Q: The target is profilin from a flowering plant (Mesangiospermae).

Target sequence: MSWQTYVDEHLLCDIDGQRLTAAAILGHDGAVWAQSDAFPQVKPEEISAIMNDFSEPGSLAPTGLPRRYKIHGYPSFSFKPSPGLTHITGPGGVTIKKTNLSIIIGIYDEPMTPGQCNMVVERLGDYLVEQGF

Starting nanobody, numbered sequentially along the chain: QVQLVESGGGLVQAGGSLRLSCAASGLKGRIPFTGWFRQAPGKEREFVAAIYSTGDPTYADSVKGRFTISRDNSKNTQYLQMNSLKPEDTAVYYCAALTPSRNQPHVATLYWGQGTQVTVSS

A: All structures and binding outcomes here are computed predictions, not measurements.

Q: Would the L110T candidate be predicted to bind better or worse than the starting design?

A: Better. Leu110, in the nanobody's CDR3, lies against the target's Phe133. Threonine keeps that contact and adds a hydrogen bond to the target's Trp3 and a backbone-to-backbone bond with Met1. Its methyl group and hydroxyl seem to suit a spot with both a nonpolar ring and a polar partner. This becomes the working design.

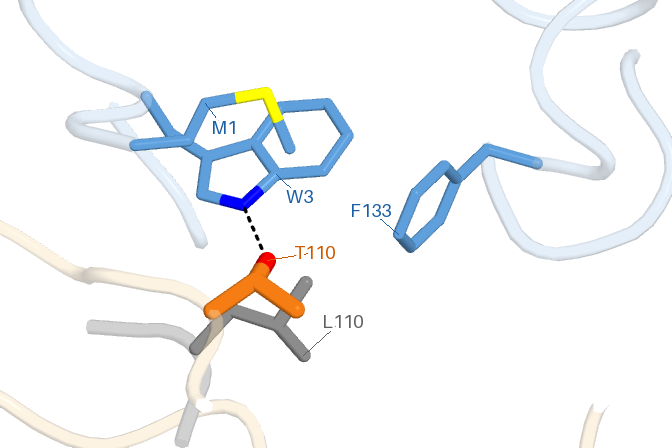
L110T beside the target's Met1, Trp3 and Phe133, with the old side chain in gray, the new one in orange and target residues in blue. Only one of the repeated predictions is pictured each time, with dashes for its possible hydrogen bonds; the text counts only contacts that most of the models share.

Q: Where does Y52H stand relative to the working design in predicted binding?

A: Far behind. Tyr52, in CDR2, rests against the target's His28 and Asp29 and hydrogen-bonds to the backbone of its Leu101. Histidine is shorter and may be unable to span these sites, but the candidate has no reliable modelled placement to confirm that. Tyr52 stays.

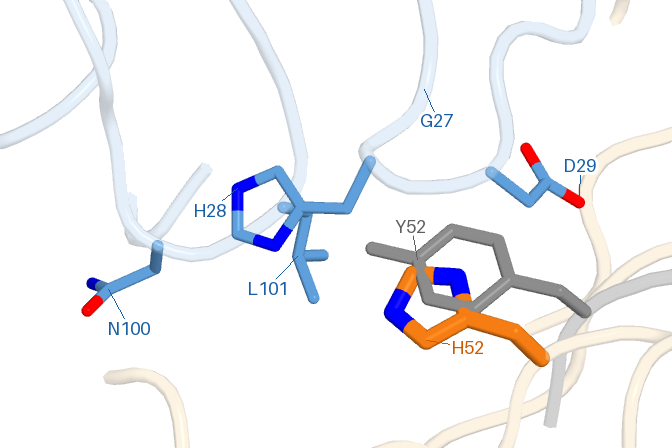
Y52H with the target's His28, Asp29 and Leu101.

Q: Should Y52P be expected to bind worse than the working design?

A: Yes, worse. Proline gives up tyrosine's contacts with His28, Asp29 and Leu101, and it also constrains the backbone, which could reshape CDR2. The binding arrangement is again uncertain, so the cause is a guess. The mutation is dropped.

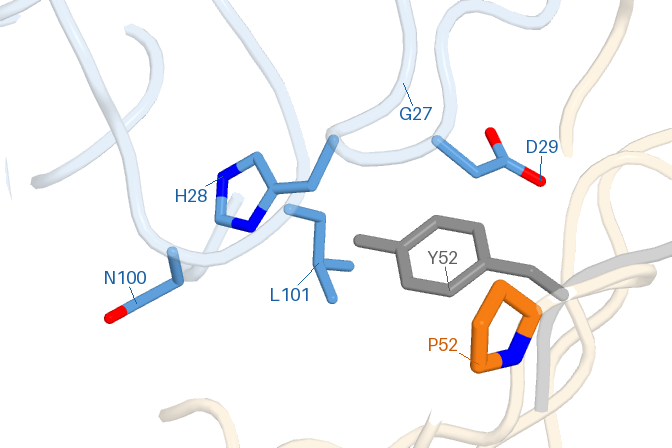
Y52P with the target's His28, Asp29 and Leu101.

Q: Assume L98Y is introduced. Is binding predicted to drop?

A: Yes, sharply. Leu98, in CDR3, nestles against the target's Trp3 and Trp33. Tyrosine brings a larger, rigid ring and a hydroxyl to this nonpolar site, and the prediction no longer settles on a complex. Crowding or a buried polar group may be responsible. Leu98 stays.

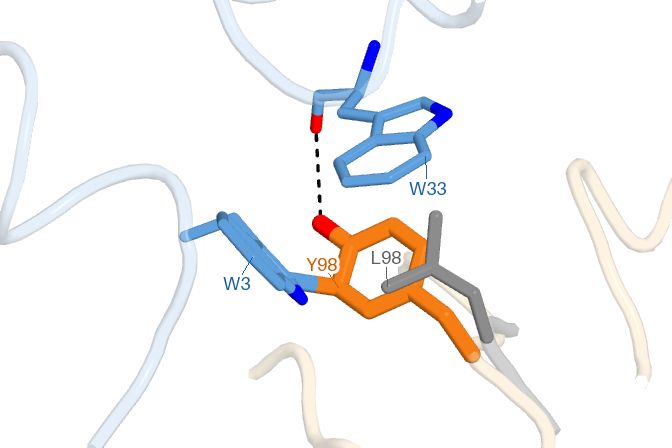
L98Y with the target's Trp3 and Trp33.

Q: Is predicted binding enhanced by P32L?

A: Yes, enhanced. Pro32, in CDR1, only grazes the target's Asp29, Ala31 and Trp33 in the working design. Leucine makes firm contact with Trp33, probably because its longer nonpolar side chain reaches the indole ring, though freeing the backbone could also help. P32L joins L110T in the working design.

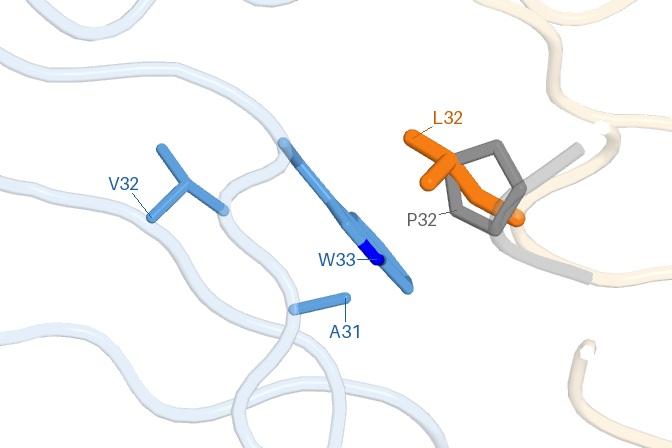
P32L with the target's Ala31, Val32 and Trp33.

Q: Would F33R be predicted to bind better or worse than the working design?

A: Much worse. The nanobody's Phe33, in CDR1, sits against the target's Trp33, Leu101 and Phe133. Arginine would put a charge among those hydrophobic side chains, which is usually costly, and no trustworthy complex emerges. Phe33 is kept.

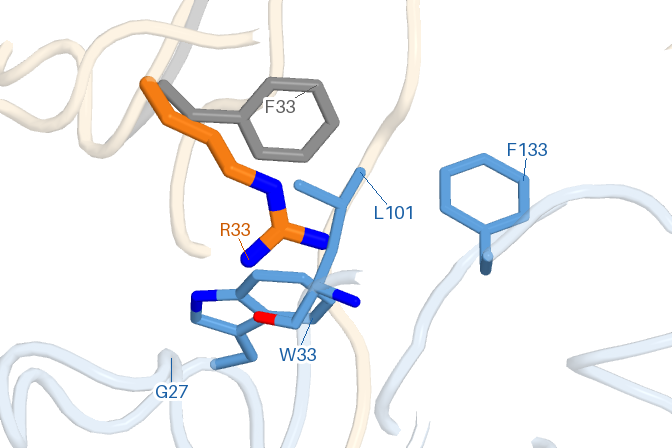
F33R, laid onto the earlier design's pose, with the target's Trp33, Leu101 and Phe133.

Q: Where does Y52F/L98F stand against the working design in the predictions?

A: Behind it. Phe52 still contacts the target's His28, Asp29 and Leu101, but lacks the hydroxyl to bond with the Leu101 backbone. Phe98 keeps Trp3 and Trp33 and also reaches Phe133. Meanwhile, the nanobody's Leu32 loses Trp33, and its Phe33 and framework Phe37 lose Phe133. The larger ring at 98 may displace its neighbors, but that cannot be separated from the missing hydrogen bond. Neither mutation is kept.

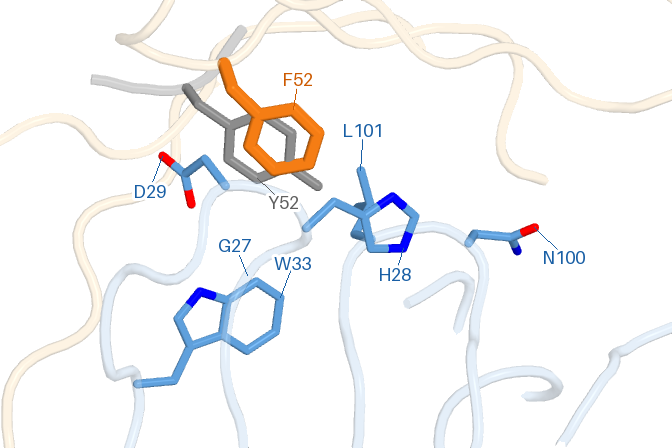
Y52F with the target's His28, Asp29 and Leu101.

Q: Is F33Y/Y52M expected to bind worse than the working design?

A: Yes, worse. Tyr33 holds on to the target's Trp33 and Leu101 but loses Phe133. Met52 only brushes the area around His28 and Asp29 and makes no bond to Leu101. The nanobody's Ser53 gains hydrogen bonds to Asp29, apparently too little to compensate. Either mutation could be at fault, and both are dropped.

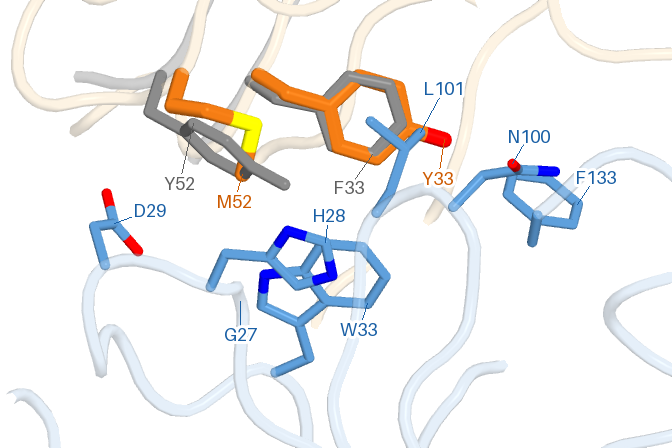
F33Y/Y52M with the target's His28, Asp29, Trp33, Leu101 and Phe133.

Q: Suppose T54S is made. Does predicted binding fall?

A: No, it stays level. Thr54, in CDR2, has only glancing contact with the target's Asp29, as does serine. The methyl group that distinguishes them seems to contribute little. The working design keeps Thr54.

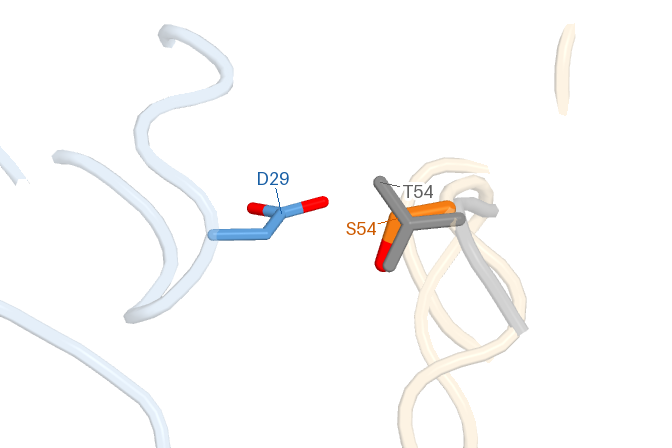
T54S with the target's Asp29.

Q: Does Y52T enhance predicted binding?

A: No, it diminishes it. Threonine just skims the target's Asp29, giving up tyrosine's contact with His28 and its bond to Leu101. The nanobody's Ser53 picks up a hydrogen bond to Asp29, but that seems not to cover the loss. Tyr52 remains.

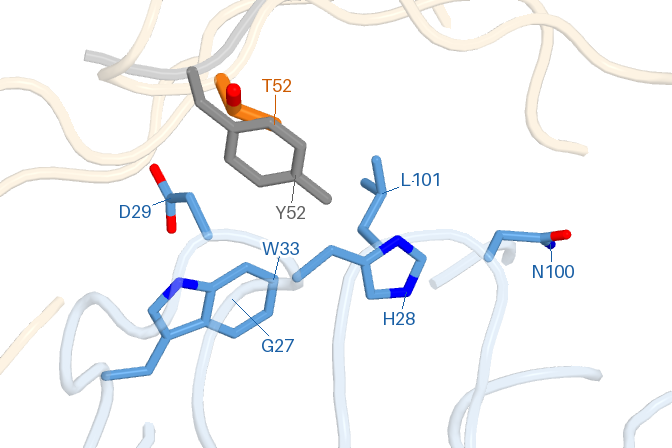
Y52T with the target's His28, Asp29 and Leu101.

Q: Would H106N bind better or worse than the working design, as modelled?

A: Neither; about the same. His106, in CDR3, lightly touches the target's Gln4, Trp33 and Ala34, while asparagine makes no lasting contact. Losing these at no evident cost suggests a peripheral position. The mutation is not carried forward.

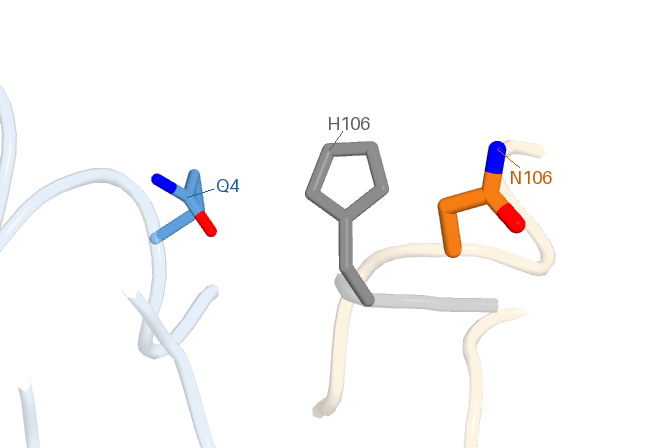
H106N with the target's Gln4.

Q: Where does Y52S stand relative to the working design in predicted binding?

A: Level with it. Like threonine, serine loses tyrosine's contacts and only grazes the target's Asp29. Here, however, the nanobody's Ser53 and Thr54 both hydrogen-bond to Asp29, with backbone bonds involved as well. A very small, unbranched residue may let CDR2 settle against the aspartate and make up for the missing ring. With no net gain, Tyr52 stays.

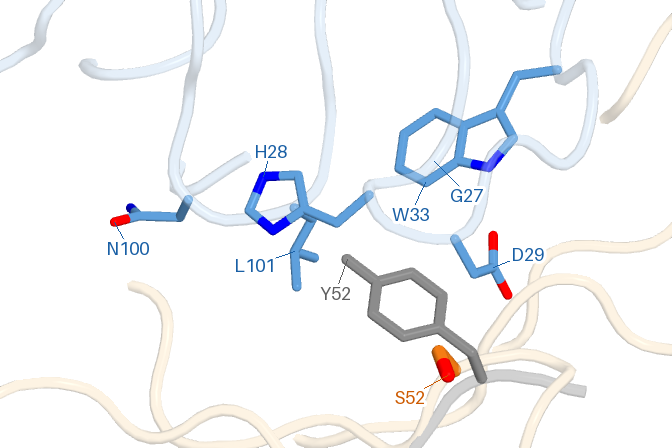
Y52S with the target's His28, Asp29 and Leu101.

Q: Should L32I/T110S be expected to bind worse than the working design?

A: Yes, worse. Ile32 contacts the target's Trp33 as leucine does. Ser110 loses both the hydrogen bond to Trp3 and the contact with Phe133, leaving only a faint touch on Trp3. This hints that threonine's methyl group helps seat its hydroxyl, although neither mutation is examined alone. Both are dropped.

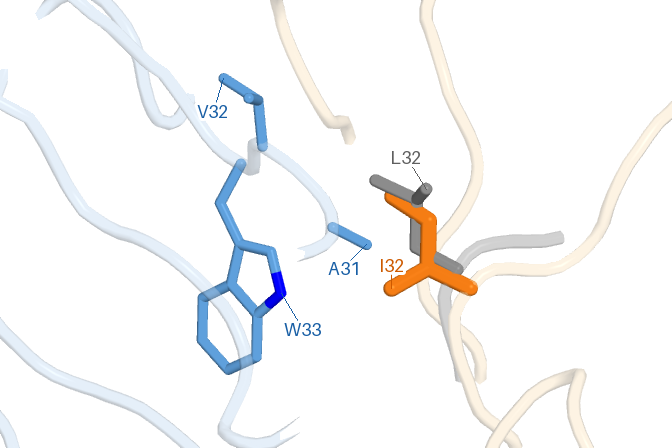
L32I with the target's Ala31, Val32 and Trp33.

Q: Assume F33D/Y52L is introduced. Is binding predicted to drop?

A: Yes, steeply. Aspartate replaces the ring that contacts the target's Trp33, Leu101 and Phe133 with a charge, and Leu52 cannot supply tyrosine's hydrogen bond. The binder's placement becomes too uncertain to read contacts from. The result echoes F33R, but the mutation at 52 may share the blame. Neither is kept.

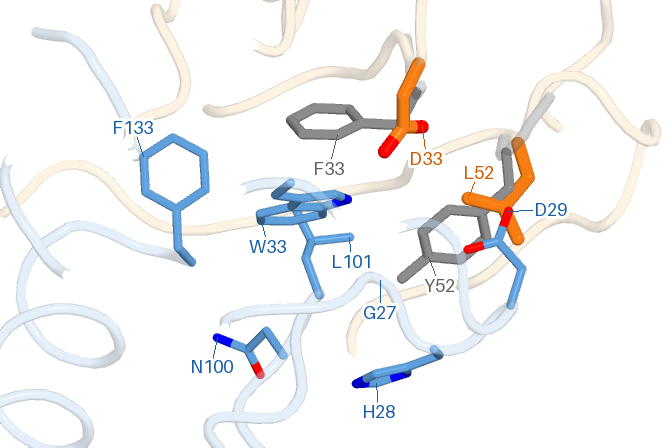
F33D/Y52L, laid onto the earlier design's pose, with the target's His28, Asp29, Trp33, Leu101 and Phe133.

Q: Is predicted binding enhanced by T58N/A108L?

A: Yes, enhanced. Thr58, in CDR2, only brushes the target's Asn100 and Leu101, whereas asparagine hydrogen-bonds to the Asn100 backbone. In CDR3, Leu108 keeps alanine's backbone bond with Trp3 and its contact with Trp33, while offering more nonpolar surface. The nanobody's Val107 gains contact with Ser2, and its Leu32 loses Trp33. The benefit could come from either mutation or both, and both enter the working design.

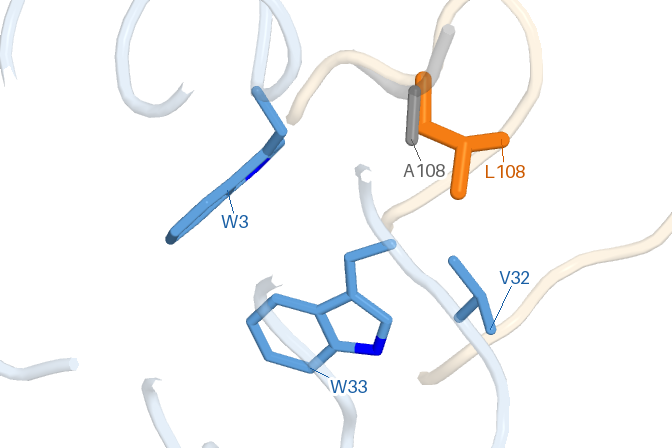
A108L with the target's Trp3, Val32 and Trp33.

Q: Which design is best overall?

A: The one carrying P32L/T58N/A108L/L110T. It is predicted to bind far better than the starting design, with a confidently modelled interface.

Its sequence: QVQLVESGGGLVQAGGSLRLSCAASGLKGRILFTGWFRQAPGKEREFVAAIYSTGDPNYADSVKGRFTISRDNSKNTQYLQMNSLKPEDTAVYYCAALTPSRNQPHVLTTYWGQGTQVTVSS

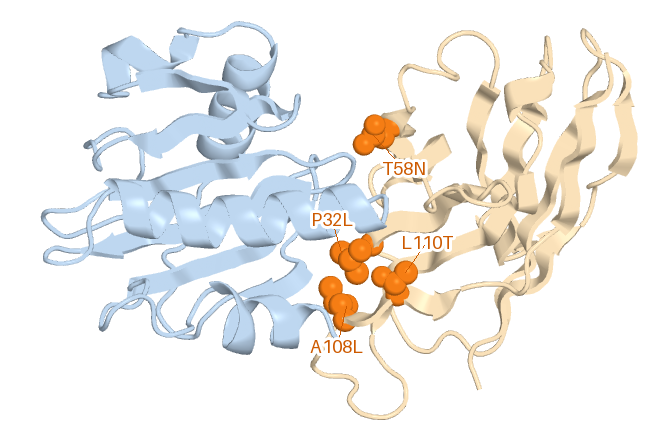
The whole final complex, with the target in pale blue, the nanobody in pale orange and side chains that differ from the start as orange spheres.

Q: What does this target want from a binder?

A: The predictions favor nonpolar coverage of its Trp3, Trp33, Leu101 and Phe133. On the nanobody, that means phenylalanine at 33 and leucine at 98, with Leu108 against Trp33 and the framework's Phe37, Phe47 and Trp112 helping to cover Leu101 and Phe133. Leucine is favored over proline at 32, though its Trp33 contact does not persist in the final complex.

Around that core, they favor well-placed hydrogen bonds: Thr110 to the target's Trp3, Tyr52 to the Leu101 backbone and, with less certain credit, Asn58 to the Asn100 backbone. The backbone of 108 also bonds to Trp3, and the framework's Arg45 bonds to the backbone of Gln131. The mutations at 54 and 106 make little difference.

The predictions argue against charge at 33, aromatic bulk at 98 and probably serine at 110. They also disfavor most replacements of Tyr52, with only serine holding level, apparently through bonds from neighboring residues to Asp29. The nanobody's Glu44 remains near the target's like-charged Glu130, a possible repulsion that no candidate probes.